Q: The target is a sulfur transfer protein from Pelotomaculum: MVTVKLHTFLKKYHPAGGEVNRIEYRKGMTVQEVLEHLGLDAGAVGLILVNSRLARANCELAEGDAIDLYPVFGGG

The starting binder is a nanobody: EVQLVESGGGQVETGGSLRLSCQASGSTQPGPHVAWFRQRPGKEREFVATIYGLANVHTYGSSVKGRFTISRDNAKSTVYLQMNSLKPEDTAVYYCYANSPDVMSWGQGTQVTVSS

Structure prediction before any mutation:
Amino acid sequence: MVTVKLHTFLKKYHPAGGEVNRIEYRKGMTVQEVLEHLGLDAGAVGLILVNSRLARANCELAEGDAIDLYPVFGGG
Amino acid sequence: EVQLVESGGGQVETGGSLRLSCQASGSTQPGPHVAWFRQRPGKEREFVATIYGLANVHTYGSSVKGRFTISRDNAKSTVYLQMNSLKPEDTAVYYCYANSPDVMSWGQGTQVTVSS
């Protein structure tokens, strides 16, 4: 399982707003795949954190990872 | 190009306060998305706080929530991190980070040392 928290106006992709999304982990899973599962365009996401560390969309995930997503500034 | 310069670090006793500044220069548009990270001895850089958007929306890492406050002065293109109730575990090099098409990713860092 990986967990994803959506920040600010990204919360509209989760009606409860700011709640943690749980996604089943698959080996080789990337942040990009998480964005696709949530219906988020990668261009709408400006800051990606994996376990409180800066990451890119192509970052490969591990079982139990915690992901935080923040919107781009001025881009969206 | 945008350059980020951190300042305001120093040595302080436990329970003390410091205010860090991150000044953006160059052609950056007002109100960039700015984040603070820190690197504690022997650890990787970790998220501390971010401020973004024209409404100055801000979020904090769990270890600093309630003690640190991020703010911005757009006229000076400067983001501040007010650090209160400092603890020895807050000892780290603090970096600001901006994520926009024209921005260098990181500043040089400013050392914060909290003595017991």

Where is the site?

A: It spans target strand residues His7, Gly46, Leu47, Leu49, Tyr70 and Pro71, loop residues including Thr8 and Ser52 to Leu54, and the tail from Val72 to Gly76. Numbering is sequential along each chain. All structures and outcomes here are computed rather than measured, and may be mistaken.

Q: What do the binder swaps p.Pro32Phe in CDR1 and p.Tyr52Asn and p.Val57Ser in CDR2 do?

A: Together they are predicted to be damaging. Neither this variant nor the start has a reliable position on the target, so contacts cannot say why.

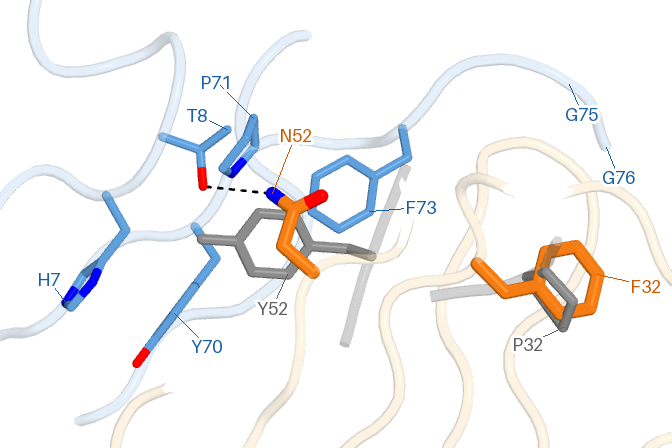
p.Tyr52Asn and p.Pro32Phe near target Thr8, Tyr70 and Phe73, with old side chains gray, new ones orange and target residues blue. Here and below, any dashes link polar atoms that lie close in one sampled model; the discussion ignores those that don't recur across predictions.

Q: And p.Gly31Leu in CDR1 with p.Tyr52Glu?

A: That is a poorer predicted binder than the start. It adds bulk and a negative charge, but its placement is too uncertain to interpret.

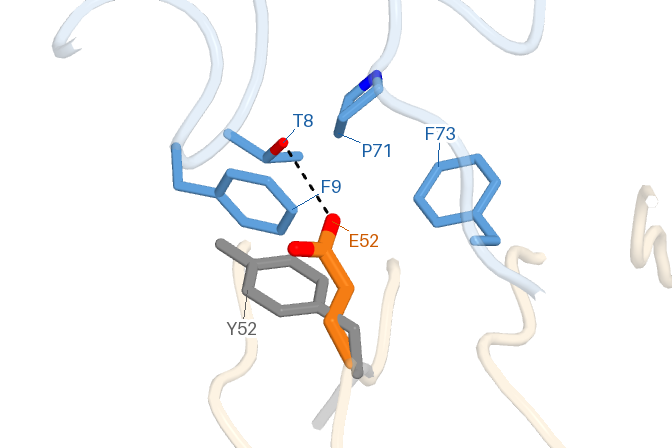
p.Tyr52Glu near target Thr8, Phe9 and Pro71, with the old binder overlaid on the new pose.

Q: What about p.Ala35Ile, p.Tyr52Arg and p.Asn99Leu, one in each CDR?

A: The modelled interaction gets weaker, again without a trustworthy pose to explain it.

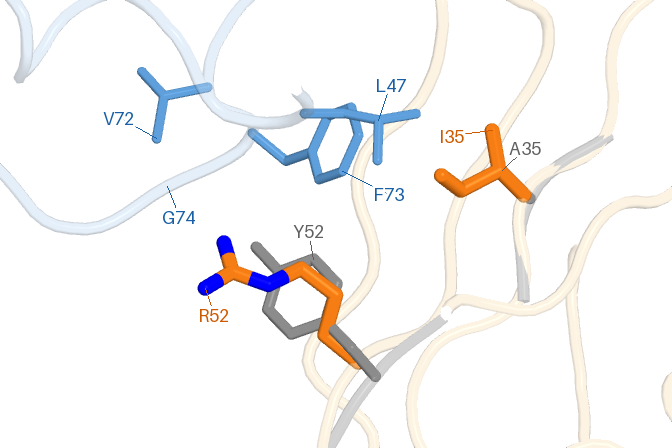
p.Tyr52Arg and p.Ala35Ile near target Leu47 and Phe73, with the old binder overlaid on the new pose.

Q: How about p.Pro32Leu and p.Tyr52Gln with p.Tyr97His in CDR3?

A: This variant is predicted to bind worse, and its contacts are equally uncertain. The start remains the running best.

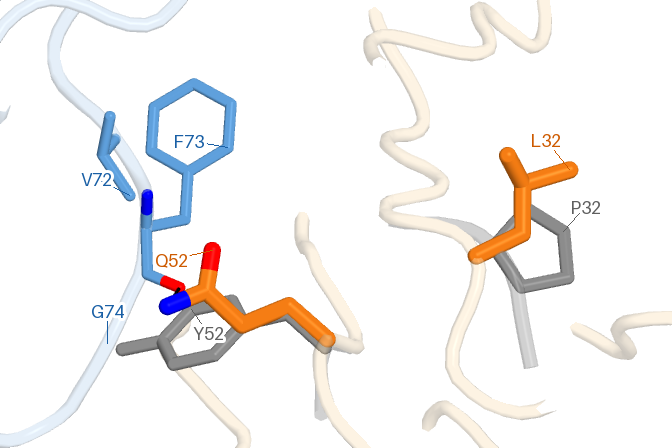
p.Tyr52Gln and p.Pro32Leu near target Val72 to Gly74, with the old binder overlaid on the new pose.

Q: What if p.Pro32Phe and p.Val57Ser come with p.Thr59Gly in CDR2?

A: The set is predicted to be advantageous and becomes the running best. A pose emerges in which binder Gly59 grazes target Tyr70, while binder Phe32 and Ser57 make no lasting contact. Removing the threonine side chain may make room for the target's ring. However, unlike the first round, this one also retains binder Tyr52, so glycine cannot take sole credit.

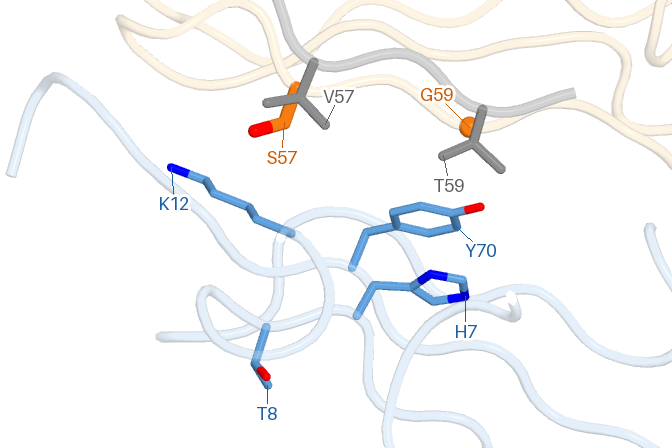
p.Thr59Gly and p.Val57Ser near target His7, Thr8 and Tyr70.

Q: From there, what do p.Tyr52Asn, p.Leu54Ser and p.Ala55Asp do in CDR2?

A: They weaken the modelled interaction. Binder Tyr52 rests against target Tyr70 and Pro71, and the variant has no dependable pose. Losing that ring packing is a plausible cause, since the other two positions have no stable contacts to lose.

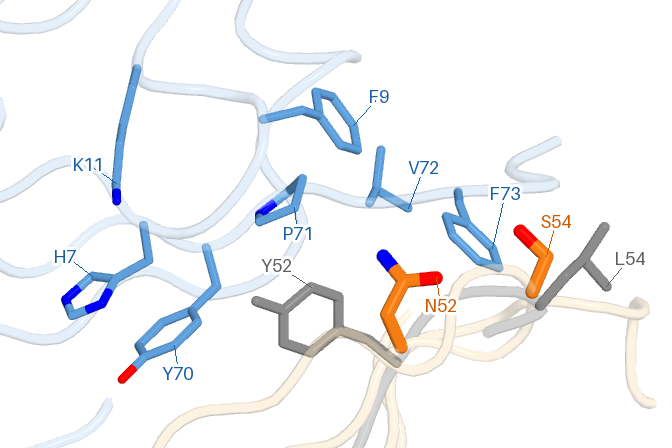
p.Tyr52Asn and p.Leu54Ser near target Tyr70, Pro71 and Phe73.

Q: And p.Pro30Ser in CDR1 with p.Tyr52Lys and p.Gly59Asp?

A: The result is a far poorer predicted binder that cannot be placed reliably. It gives up the same tyrosine, along with binder Pro30, which brushes target Gly74 and Gly75. Aspartate might also crowd target Tyr70.

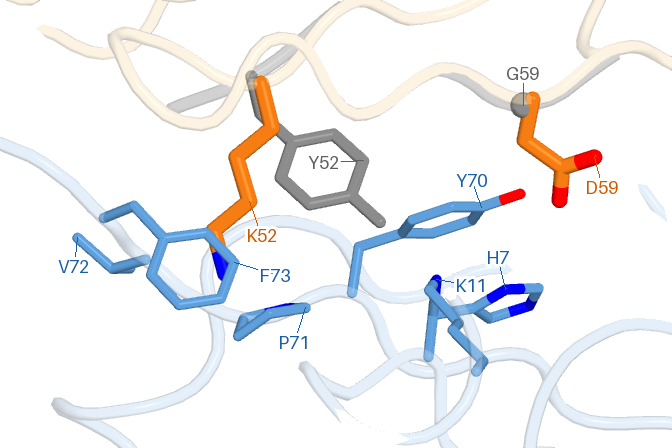
p.Tyr52Lys and p.Gly59Asp near target Tyr70 and Pro71, with the variant overlaid on the earlier pose.

Q: What happens with p.His33Ile in CDR1 and p.Asn99Lys in CDR3?

A: The design is predicted to bind better, and both swaps carry forward. Binder His33 lies against target Leu47 and Tyr70 and hydrogen-bonds to the Pro71 backbone; isoleucine instead packs against target Gly46 and Leu47. Binder Lys99 trades asparagine's hydrogen bond to the target Gly46 backbone for light contacts with target Val45, Gly46 and Val72. Binder framework Phe47 also gains contact with target Tyr70. Better nonpolar packing may outweigh the lost bonds.

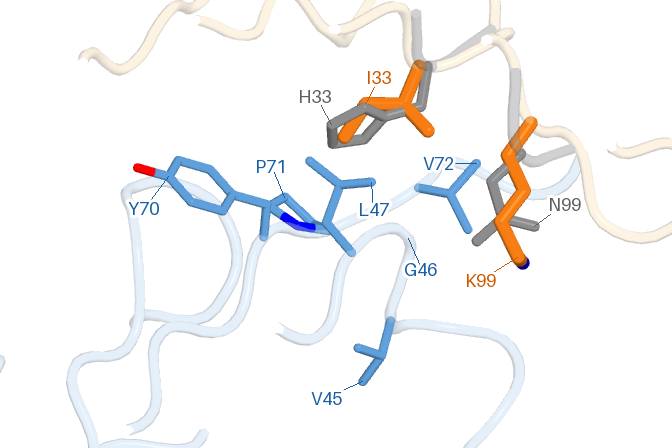
p.His33Ile and p.Asn99Lys near target Gly46, Leu47 and Tyr70.

Q: How do p.Tyr52Asn, p.Leu54Ser and p.Ala55Asp fare on this background?

A: They are predicted to be severely damaging. Binder Tyr52 now hydrogen-bonds to target Thr8 and lies against Thr8, Tyr70 and Pro71, whereas asparagine meets target Phe73. Binder Ser54 bonds to the target Gly74 backbone and binder Asp55 skims target Phe9, but these contacts apparently do not compensate.

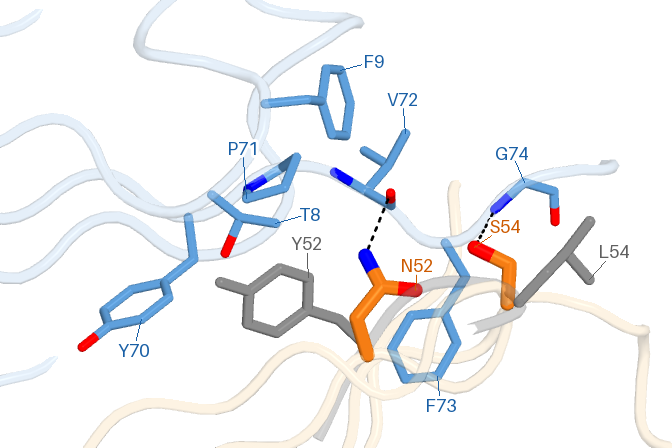
p.Tyr52Asn and p.Leu54Ser near target Thr8, Tyr70, Phe73 and Gly74.

Q: What about p.Thr50Glu in CDR2 with p.Lys99Thr?

A: The modelled interaction gets much weaker, and the pose becomes uncertain. Binder Thr50 sits on target Leu47 and Tyr70, where burying a carboxylate is probably costly. Losing the lysine may contribute too.

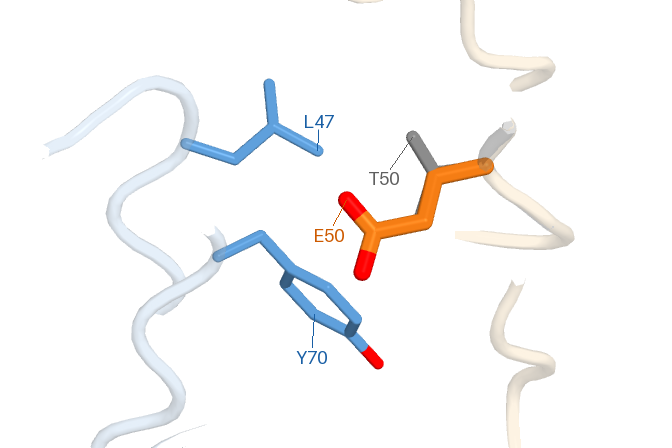
p.Thr50Glu near target Leu47 and Tyr70, with the variant overlaid on the earlier pose.

Q: And p.Ser57Leu with p.Tyr97Glu?

A: That variant is predicted to bind far worse and has no convincing pose. Binder Tyr97 covers target Leu47 and Leu54, a greasy surface likely to suit a ring better than a charge. Binder Ser57 only brushes target Thr8, but the two effects cannot be separated.

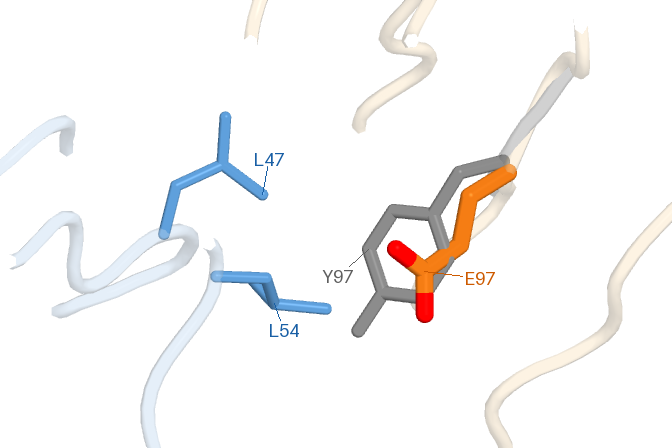
p.Tyr97Glu near target Leu47 and Leu54, with the variant overlaid on the earlier pose.

Q: What comes of p.Gly31Ala, p.Ser57Thr and p.Lys99Arg?

A: They give a poorer predicted binder. Binder Thr57 packs against target Thr8, binder Arg99 bonds to the target Gly46 backbone, and binder Phe47 reaches target Leu47. Alanine loses only glycine's faint contact with target Val72 and Phe73, so the contacts do not explain the result.

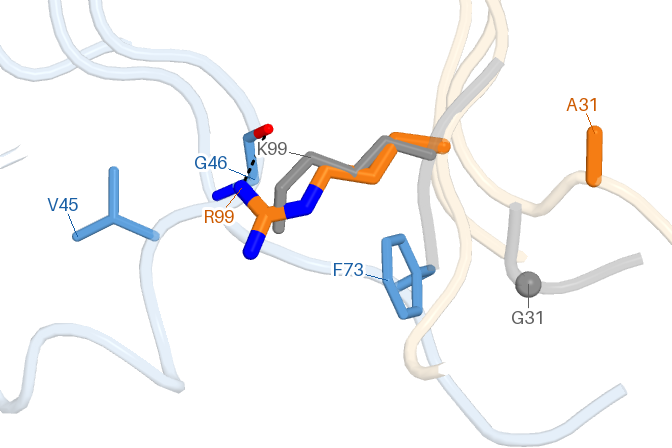
p.Lys99Arg and p.Gly31Ala near target Val45, Gly46 and Phe73.

Q: What if p.Tyr52Asn and p.Leu54Ser come with p.His58Arg, also in CDR2?

A: The modelled interaction gets stronger, making this the running best. Binder Asn52 exchanges the tyrosine's contacts for a hydrogen bond to the target Val72 backbone. Binder Ser57 now bonds to target Thr8 and rests on Pro71, and binder Phe47 gains target Leu47. Binder Arg58 just reaches target Thr8, where histidine has no stable contact, while binder Ser54 loses leucine's light touch on target Phe73.

So the tyrosine is replaceable. On the same background, the first two swaps are predicted to be very damaging alongside p.Ala55Asp, which suggests that aspartate hurts, arginine helps, or both.

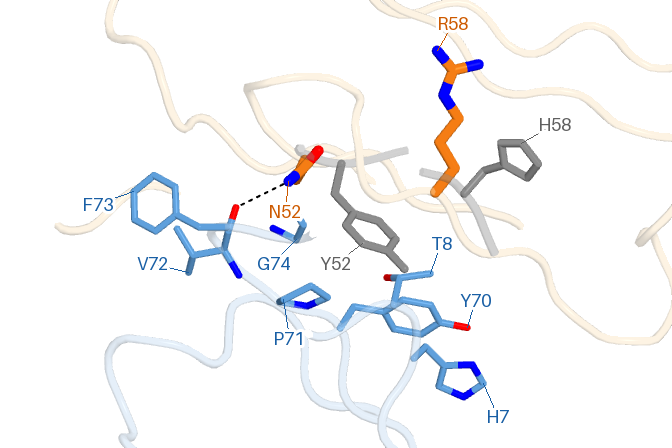
p.Tyr52Asn and p.His58Arg near target Thr8, Pro71 and Val72.

Q: How does the round with p.Arg58Gln, p.Gly59Lys and p.Tyr97Val go?

A: It is predicted to be highly damaging and leaves no reliable pose. Valine is nonpolar but may be too short to cover target Leu47 and Leu54 as tyrosine does. Lysine also adds bulk where glycine sits beside target Tyr70, so the cause may be shared.

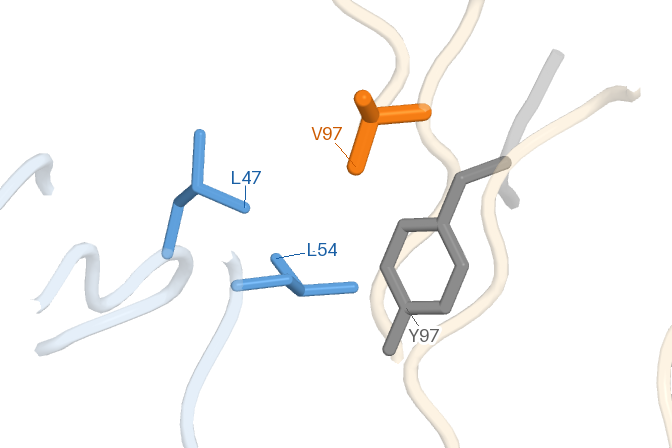
p.Tyr97Val near target Leu47 and Leu54.

Q: And p.Ser57Leu with the CDR3 swaps p.Lys99Phe and p.Met104Thr?

A: This design is predicted to bind much worse. Leucine contacts target Thr8 and Tyr70 but cannot keep serine's hydrogen bond. Phenylalanine lies on target Gly46, losing the bond that lysine makes to that backbone in the running best. Threonine drops methionine's faint contact with target Arg56. The pose shifts, and binder Ile33, Asn52 and Tyr97 each lose a contact. Nonpolar bulk seems a poor substitute for these hydrogen bonds.

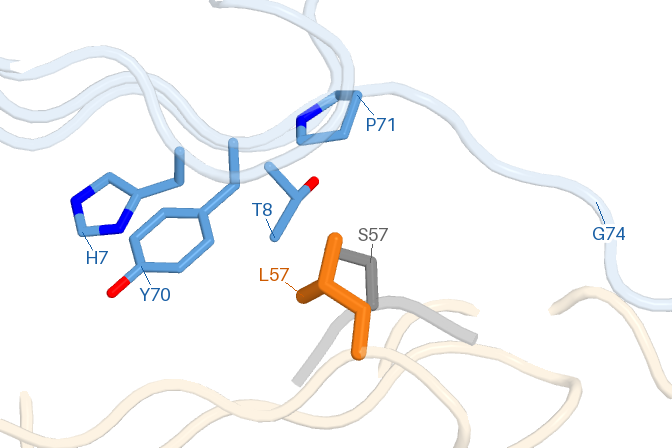
p.Ser57Leu near target Thr8, Tyr70 and Pro71.

Q: What about p.Ile33Leu with p.Gly59Ser?

A: The pair makes a much poorer predicted binder. Binder residue 33 moves its packing from target Gly46 to Leu47, and binder Ser59 presses on target Tyr70. Although packing grows elsewhere, binder Asn52 and Ser57 lose their bonds to target Val72 and Thr8. Even small shape changes may pull CDR2 out of alignment.

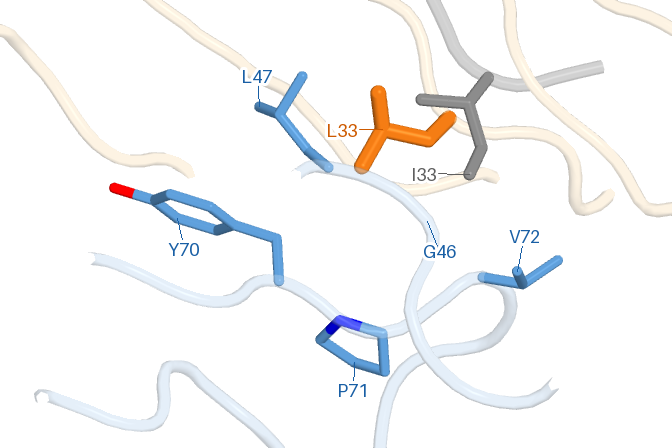
p.Ile33Leu near target Gly46, Leu47 and Tyr70.

Q: And p.Asn52Phe, p.Asn56Trp and p.Gly59Lys, all in CDR2?

A: The modelled interaction gets far weaker. Phenylalanine packs against target Thr8, Tyr70 and Pro71, and lysine against Tyr70, while tryptophan finds no stable partner. The binder shifts, and its positions 52, 56 and 57 lose their hydrogen bonds to target Val72, Gly74 and Thr8, probably a greater loss than the packing repays.

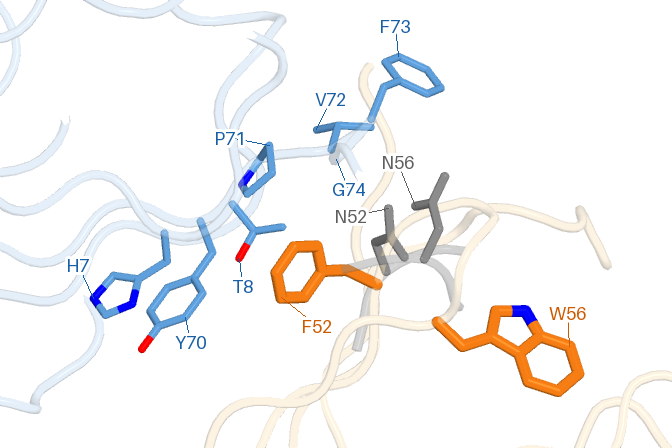
p.Asn52Phe and p.Asn56Trp near target Thr8, Tyr70, Val72 and Gly74.

Q: Which design is best overall?

A: The one carrying p.Pro32Phe, p.His33Ile, p.Tyr52Asn, p.Leu54Ser, p.Val57Ser, p.His58Arg, p.Thr59Gly and p.Asn99Lys. It is predicted to bind far better than the start, with moderate confidence in the interface. Its sequence is: EVQLVESGGGQVETGGSLRLSCQASGSTQPGFIVAWFRQRPGKEREFVATINGSANSRGYGSSVKGRFTISRDNAKSTVYLQMNSLKPEDTAVYYCYAKSPDVMSWGQGTQVTVSS

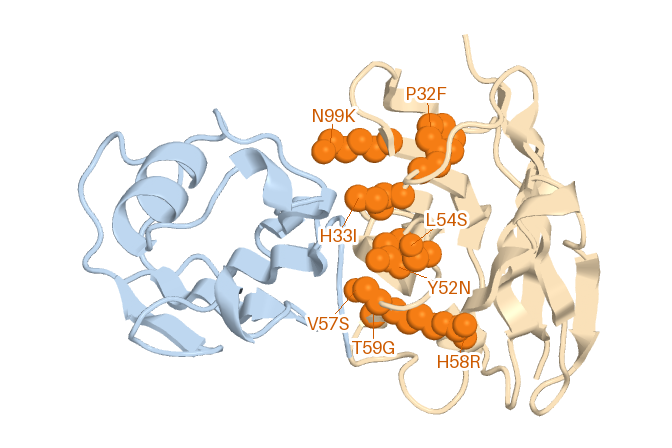
The final complex, with the target pale blue, the binder pale orange and side chains that differ from the start as orange spheres.

Q: What does this target want from a binder?

A: The predictions favor an uncharged, largely aromatic cover for target Leu47, Leu49, Leu54 and Tyr70. The binder supplies it through Thr50, Tyr97 and framework Phe37, Phe47 and Trp106, with Ile33 against target Gly46. The framework adds a salt bridge from Glu44 to target Arg53 and a backbone hydrogen bond from Phe47 to target Ser52.

Around that patch, they favor polar side chains that make hydrogen bonds: binder Asn52, Asn56 and Lys99 to the backbones of target Val72, Gly74 and Gly46, and a small Ser57 to target Thr8. Glycine is favored at binder position 59, beside target Tyr70.

They disfavor acidic residues at binder positions 50 and 97, and possibly 55, added bulk at 57 or 59, and packing gained at the cost of the CDR2 hydrogen bonds. Because every round combines swaps, these preferences are inferences and can depend on the neighbouring residues.